Interviewer: What surface of the target does the binder cover?

Designer: It covers a patch made mostly of loops, with a few helix residues and one strand residue. The patch mixes exposed aromatic and greasy side chains with histidines, an acidic residue and an arginine. The target is an MBL fold hydrolase from Bacteria, and the binder is a 64-residue minibinder. Every structure and binding outcome we discuss is computed; none has been measured at the bench.

Interviewer: These are the two starting sequences.

Target: MTFAGKNALDTPMEGLLSGPTSRLPYQQNVLLRSYVLERPQGNMIVYNSPGVSEAAAAILDRGRPARLLINHAHEAMYRQPALDVPVWVHTKDRAETARSIRIAGTFDKRQMIADDLEVIPTPGHTAGTTSYLWDNGTHRFLFTGDFIWIEDAEWKAVVLDPRSRSDYVASLQRVREIEFDVLVPWGTTETDAPYGLVADQHEKRARIDAVIDRVRAGGSR

Starting binder: MTIEEQAERALEMMEAGDAKEALRGLPPDVFDRLVDLATTAADLQRLASAATPKQFERLPQKRQ

Predicted complex (target, then binder):
């Protein structure tokens, strides 16, 4: 872990505040980010990554976050963040995540956890993969983690176990019907933006339909 | 079986959803060959998520 004293948070687009990037160790062209949801009701962090620890002082300067929301168990590869924050994950990914990260709470269903923030289970990548929908008044951000990521400007799945393909498709169909205008994965390639902004819901549905088609055809992406 | 044949069999198991079993007890030279065969993002993630700590240390930093 690199200590960087005070480390600046980035603003990759209006309304989106991110920690420093980290390269995925087994695919070095992929940059991982954690996000700070800056909210009058109290800040949240989405995703674990080395950036949480590196930017801990800057995050605290913005206001102590109430929770760190994990998309899926593989974020535990980076272990306990060096920031005192309650960590939450879906029940189905709790056991694996808890091997490396102290878990303060779990989700087991689609639910609002604040007026502006919805927890949406989207199983398929892992059994407990969970997306978070945040409406900041200007944009509706869907934080998809590894459920949907971006490579070469294309939205892609990561199907690890073909026995989970039907769950993945059902989750994609659910997300297809959720209104959002910015997709925010855990990782994108270094030549992509860290987000996917769509012009309208027609474009959003078309991008999700392309993912569904590839997964249904037996693809892993 | 040759190193190549063992790695190809492990890749097939891994892609079928049995990554932890595919990697269990795999000799280091077979594991290294498996890493060479794992060219997709999904395969790399299957390796990383199922690898033991010793195996994880052997994953190459590809395309530095």
């Amino acid at each position: 872990m690199t200590f960087a004293g005070k480390n600046a948070l980035d603003t990759p687009m209006e309304g989106l505040l991110s920690g420093p990037t980290s390269r995925l160790p087994y695919q070095q062209n992929v940059l991982l980010r954690s996000y700070v949801l800056e909210r009058p009701q109290g800040n949240m962090i989405v995703y674990n990554s080395p950036g949480v620890s590196e930017a801990a002082a800057a995050i605290l300067d913005r206001g102590r976050p109430a929770r760190l929301l994990i998309n899926h168990a593989h974020e535990a590869m980076y272990r306990q963040p060096a920031l005192d924050v309650p960590v939450w994950v879906h029940t189905k990914d709790r056991a694996e995540t808890a091997r490396s990260i102290r878990i303060a709470g779990t989700f087991d269903k689609r639910q609002m956890i604040a007026d502006d923030l919805e927890v949406i289970p989207t199983p398929g990548h892992t059994a407990g993969t969970t997306s978070y929908l945040w409406d900041n008044g200007t944009h509706r951000f869907l934080f998809t983690g590894d459920f949907i990521w971006i490579e070469d400007a294309e939205w892609k799945a990561v199907v690890l176990d073909p026995r989970s393909r039907s769950d993945y498709v059902a989750s994609l169909q659910r997300v297809r019907e959720i209104e959002f205008d910015v997709l925010v994965p855990w990782g994108t390639t270094e030549t992509d933006a860290p987000y996917g902004l769509v012009a309208d819901q027609h474009e959003k549905r078309a991008r999700i339909d392309a993912v569904i088609d590839r997964v249904r055809a037996g693809g892993s992406r | 079986m040759t190193i190549e044949e063992q790695a190809e069999r492990a890749l097939e198991m891994m892609e079928a959803g049995d990554a932890k079993e595919a990697l269990r007890g795999l000799p280091p030279d077979v594991f290294d060959r498996l890493v060479d065969l794992a060219t997709t993002a999904a395969d790399l993630q299957r390796l990383a998520s199922a690898a033991t700590p010793k195996q994880f240390e052997r994953l190459p930093q590809k395309r530095q």

Interviewer: How does the starting binder sit on that patch?

Designer: Helices 4 and 5 do most of the work. On helix 4, the binder's Gln45 hydrogen-bonds to the target's His125 and Asp146, and the Arg46 side chain hydrogen-bonds to the backbone of Val159 and Leu160. Ala41 rests on Trp149, Leu44 on Gln27, Ala48 on Tyr26 and Ser49 on His74. On helix 5, Phe56 covers Tyr26 and Met77, Leu59 touches Tyr26 and Gln61 meets Gln28. In a loop, Gly17's backbone hydrogen-bonds to the target's Arg163, and Asp18 forms a salt bridge with it. This design is the first incumbent, and each step tries one mutation on the incumbent of the moment.

Interviewer: The first step puts glutamine in place of Glu15, on helix 1. What happens?

Designer: It is predicted to bind about as tightly as the incumbent, which stays. Glu15 only grazes the target's Pro162, and so does glutamine. With so little contact, removing the charge probably has little to act on.

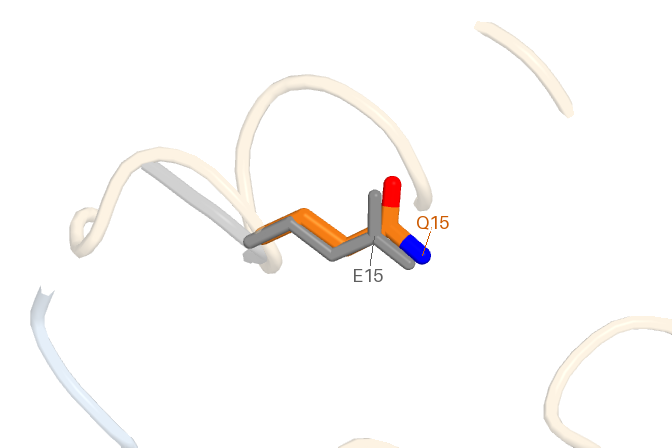
Glutamine (orange) in place of Glu15 (gray); target residues would be blue, but none is close enough to be drawn. These views use one predicted model apiece and draw its polar contacts as dashes; the discussion ignores those that don't recur across predictions.

Interviewer: Now helix 4, with isoleucine in place of Gln45.

Designer: This is a poorer predicted binder, so the incumbent stays. Gln45 hydrogen-bonds to His125 and Asp146 and lies against Leu160. With isoleucine, the model finds no binding arrangement it trusts. The likely reason is polarity: isoleucine's side chain cannot hydrogen-bond.

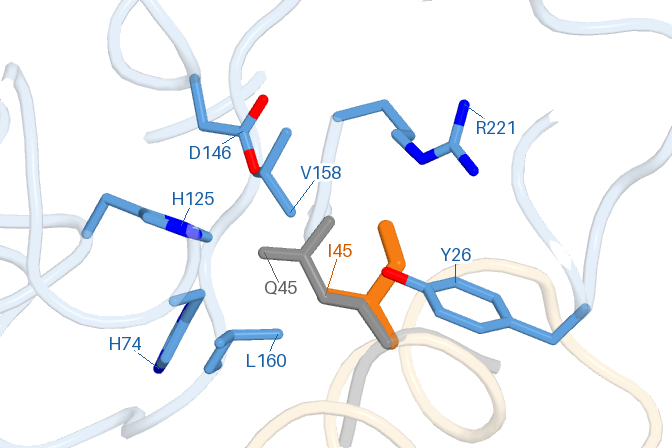
Isoleucine in place of Gln45, with the target's His125, Asp146 and Leu160 among the residues drawn.

Interviewer: On helix 5, what does asparagine do in place of Phe56?

Designer: It is predicted to impair binding, and the incumbent is kept. Phe56 covers Tyr26 and Met77; the asparagine version has no reliably predicted pose. Asparagine is smaller and polar, so it probably cannot replace that greasy aromatic contact.

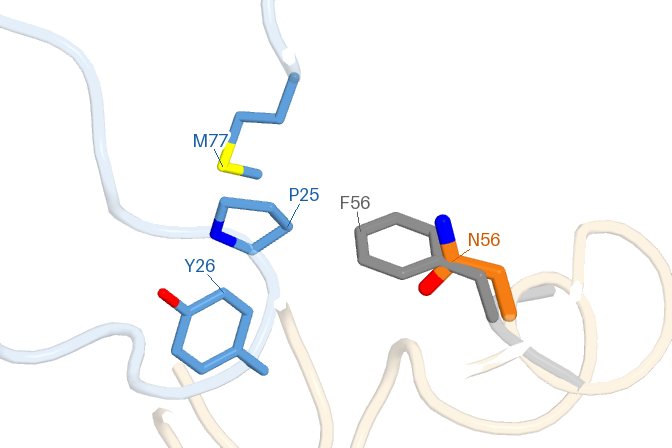
Asparagine in place of Phe56, laid onto the earlier design's pose, with the target's Pro25, Tyr26 and Met77.

Interviewer: The following step places tyrosine in place of Arg46.

Designer: That mutation is computed to be unfavorable and is dropped. Arg46 hydrogen-bonds to the backbone of Val159 and Leu160 and also lies on Leu160. The tyrosine variant gives no dependable placement. Tyrosine lacks arginine's positive charge, which may be what this spot needs.

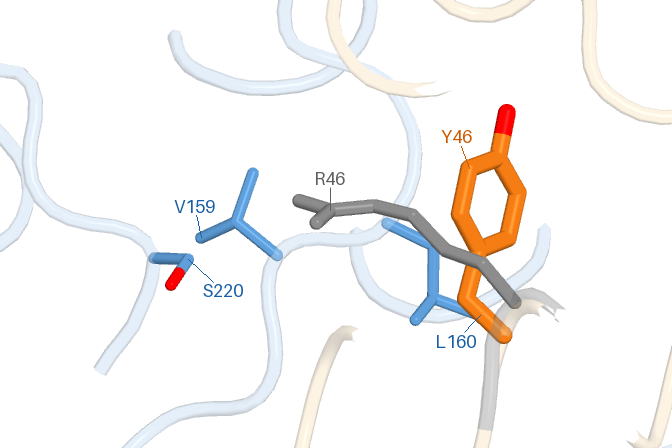
Tyrosine in place of Arg46, laid onto the earlier design's pose, with the target's Val159, Leu160 and Ser220.

Interviewer: Back to position 45: serine in place of Gln45?

Designer: It is predicted to bind more weakly than the incumbent, which remains. Serine is polar, unlike isoleucine, yet the complex is again modelled without confidence. Serine is also much shorter, so it may not reach His125 and Asp146 as Gln45 does.

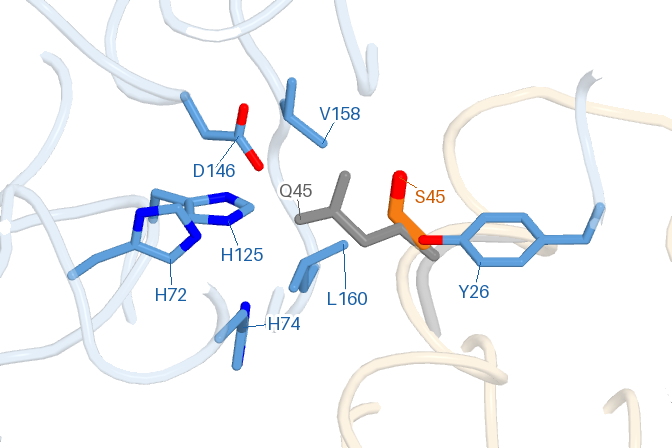
Serine in place of Gln45, with the target's His74, His125, Asp146 and Leu160 among the residues drawn.

Interviewer: Near the end of helix 5, the step is tyrosine in place of Arg63.

Designer: Binding is predicted to be impaired, so Arg63 stays. Its only contact is a marginal one with Gln28, and the tyrosine version settles into no convincing pose. So slight a contact doesn't explain the loss.

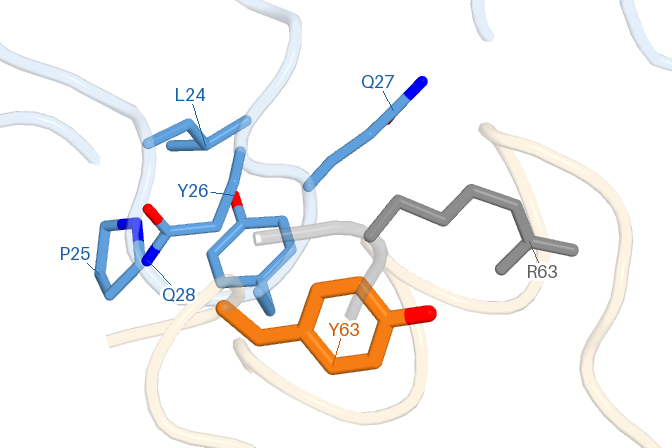
Tyrosine in place of Arg63, laid onto the earlier design's pose, with the target's Tyr26, Gln27 and Gln28 among the residues drawn.

Interviewer: What about alanine in place of Ser49?

Designer: There is no real change in predicted binding, and the incumbent holds its place. Both serine and alanine rest on His74. The serine hydroxyl therefore seems to add little here.

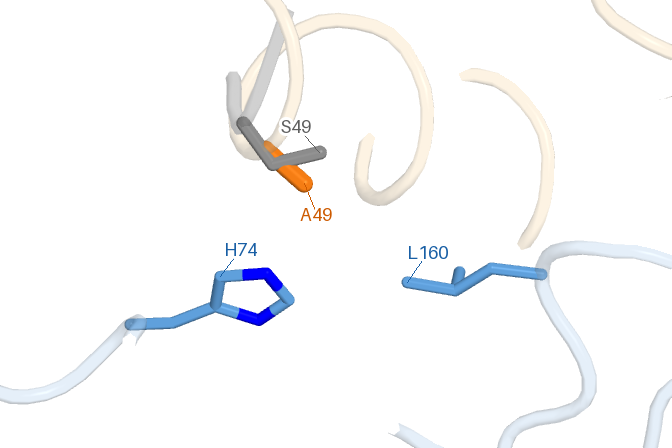
Alanine in place of Ser49, with the target's His74 and Leu160.

Interviewer: Position 46 again, this time with phenylalanine in place of Arg46.

Designer: It makes a poorer predicted binder, and the incumbent survives. The arginine's bonds to the backbone of Val159 and Leu160 have no counterpart in a trustworthy model. Phenylalanine, like tyrosine, is aromatic and uncharged, which is consistent with a need for positive charge.

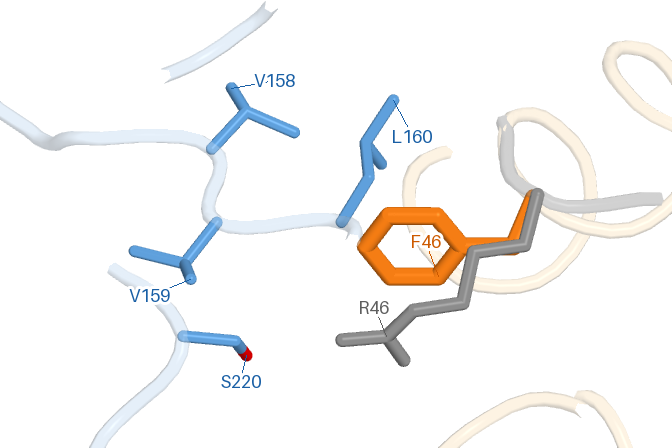
Phenylalanine in place of Arg46, laid onto the earlier design's pose, with the target's Val158, Val159, Leu160 and Ser220.

Interviewer: And glutamate in place of Arg46?

Designer: This one, too, is predicted to bind more weakly, and it is not kept. Glutamate is charged, but negatively, and the predicted complex is again uncertain. Across three replacements, the shared loss is arginine's positive charge.

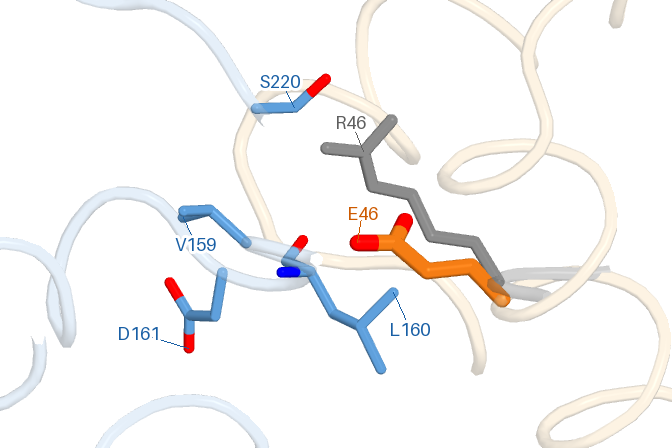
Glutamate in place of Arg46, laid onto the earlier design's pose, with the target's Val159, Leu160, Asp161 and Ser220.

Interviewer: The next step moves to helix 5, with glutamate in place of Pro60.

Designer: It is predicted to bind much more tightly, and it becomes the new incumbent. Pro60 makes only slight contact with Pro25 and Tyr26, whereas Glu60 lies firmly against Pro25. Leu44, on helix 4, also gains contact with Tyr26. These gains are modest beside the size of the predicted improvement, so they may not be the whole explanation.

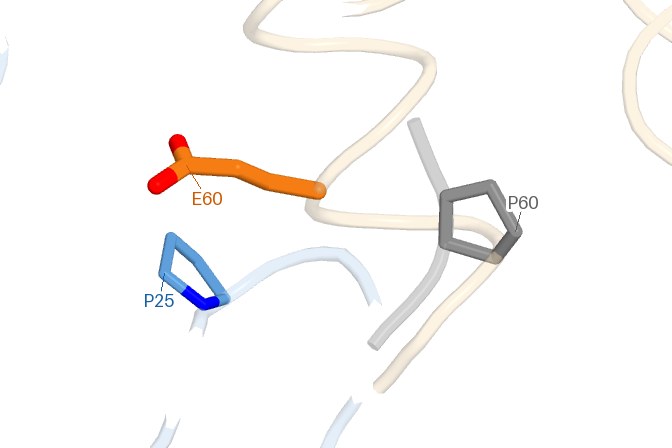
Glutamate in place of Pro60, with the old binder laid onto the new pose and the target's Pro25 drawn.

Interviewer: With Glu60 in place, the step is glutamate in place of Gln45.

Designer: It is computed to be unfavorable, so Gln45 stays. Glutamate keeps the hydrogen bond to His125 and the contact with Leu160, and adds a hydrogen bond to His74. But it loses the one to Asp146 and puts a second negative charge near that residue. Repulsion there probably outweighs the gain.

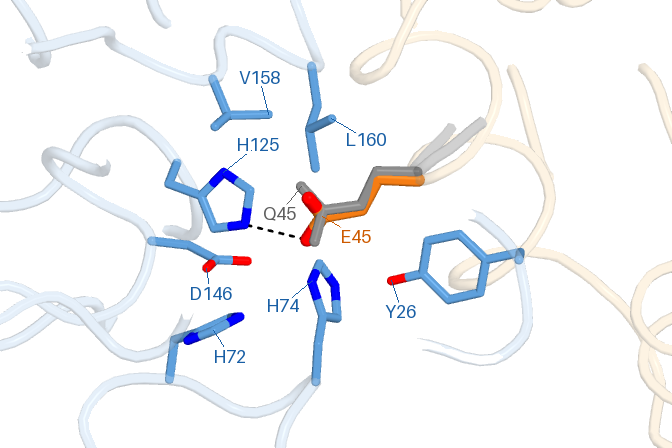
Glutamate in place of Gln45, with the target's His74, His125, Asp146 and Leu160 among the residues drawn.

Interviewer: What does arginine do in place of Ala42?

Designer: It is a much poorer predicted binder, and the incumbent is unchanged. Ala42 sits lightly beside Val158, Val159, Leu160 and Ser220. Arginine leaves the model without a credible pose, probably because so large a side chain doesn't fit where alanine does.

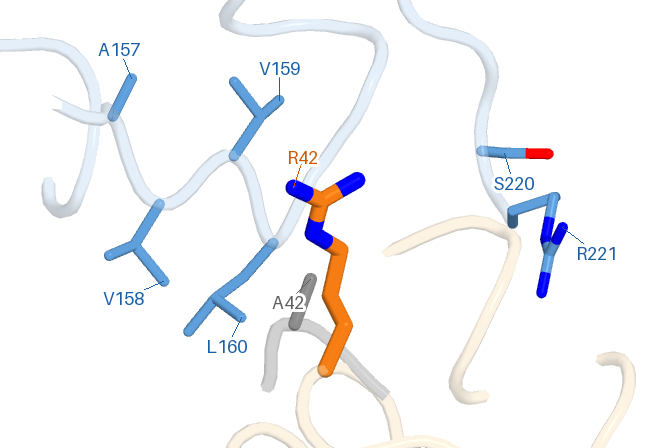
Arginine in place of Ala42, with the target's Val158, Val159, Leu160 and Ser220 among the residues drawn.

Interviewer: Position 60 returns, with methionine in place of Glu60.

Designer: Methionine is predicted to impair binding, so Glu60 remains. Both side chains rest on Pro25, so that contact alone cannot account for the difference. Methionine lacks glutamate's negative charge, which may matter here.

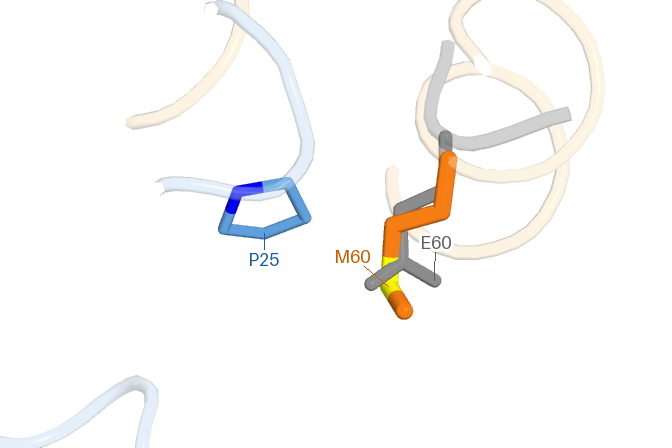
Methionine in place of Glu60, with the target's Pro25.

Interviewer: Position 49 is next: phenylalanine in place of Ser49.

Designer: It is predicted to bind more tightly and takes over as the incumbent. Ser49 touches only His74; Phe49 reaches Tyr26 and Met77 as well. Leu44 gives up its contact with Tyr26. The larger aromatic surface probably more than makes up for that.

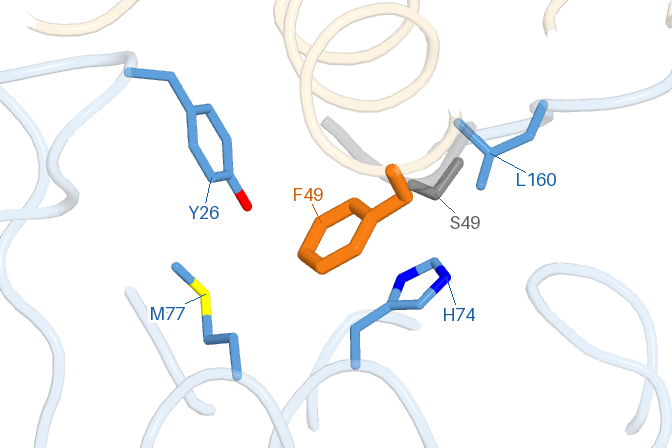
Phenylalanine in place of Ser49, with the target's Tyr26, His74, Met77 and Leu160.

Interviewer: Glutamate in place of Gln45 is tried again, now alongside Phe49.

Designer: This time it is predicted to be about level with the incumbent, which stays. Gln45 now touches Tyr26 and still hydrogen-bonds to His125 and Asp146. Glutamate touches Tyr26, His74 and Leu160 and hydrogen-bonds to both histidines, but still crowds Asp146 with like charge. Gains and cost may roughly cancel, though the contacts don't show why the balance differs from before.

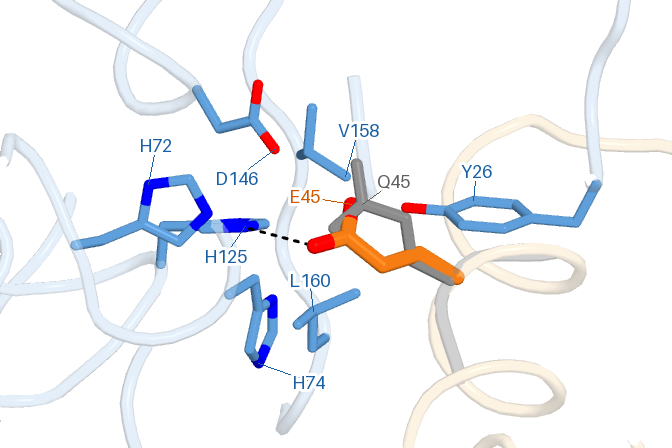
Glutamate in place of Gln45 alongside Phe49, with the target's Tyr26, His74, His125 and Asp146 among the residues drawn.

Interviewer: And lysine in place of Glu57, on helix 5?

Designer: It is a better predicted binder and becomes the incumbent. Neither side chain holds a steady contact with the target, so the contacts offer no explanation. The mutation does swap a negative charge for a positive one, but how that helps is unclear.

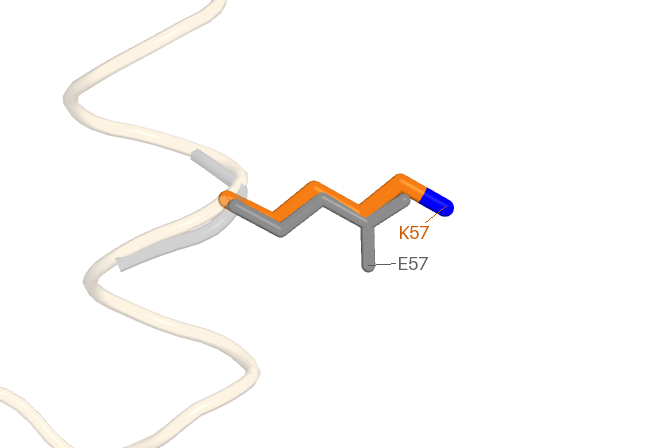
Lysine in place of Glu57; no target residue is close enough to be drawn.

Interviewer: Which design finishes as the overall best?

Designer: The one carrying Glu60, Phe49 and Lys57 together. It is predicted to bind far more tightly than the starting design, with a confidently modelled interface.

Final binder: MTIEEQAERALEMMEAGDAKEALRGLPPDVFDRLVDLATTAADLQRLAFAATPKQFKRLEQKRQ

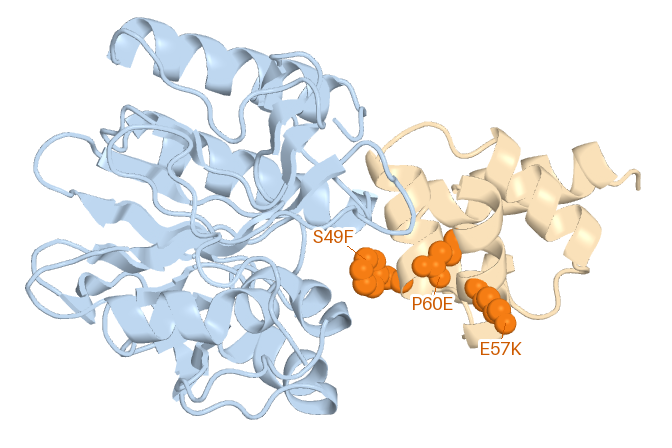
The whole final complex, with the target pale blue, the binder pale orange and the side chains that differ from the start as orange spheres.

Interviewer: What does this target want from a binder?

Designer: The predictions favor a greasy, aromatic cover over Tyr26, His74 and Met77. Phe49 improves on serine and alanine there, and Phe56 outdoes asparagine. Beside them, position 45 favors a side chain that is polar and long enough to reach His125 and Asp146. Glutamine is the safer choice, since glutamate's result depends on the surrounding design.

Position 46 favors arginine, which bonds to the backbone of Val159 and Leu160; aromatic and acidic replacements all do worse. Position 42 favors something small, and arginine is the one to avoid. Against Pro25, position 60 favors glutamate over both proline and methionine.

Some lessons are less certain. Arg63 and Lys57 are favored for reasons the contacts don't reveal. Gly17 and Asp18 on Arg163, Ala41 on Trp149, and Ala48 and Leu59 on Tyr26 persist in the final model, but no mutation tests them, so keeping them is merely the cautious choice.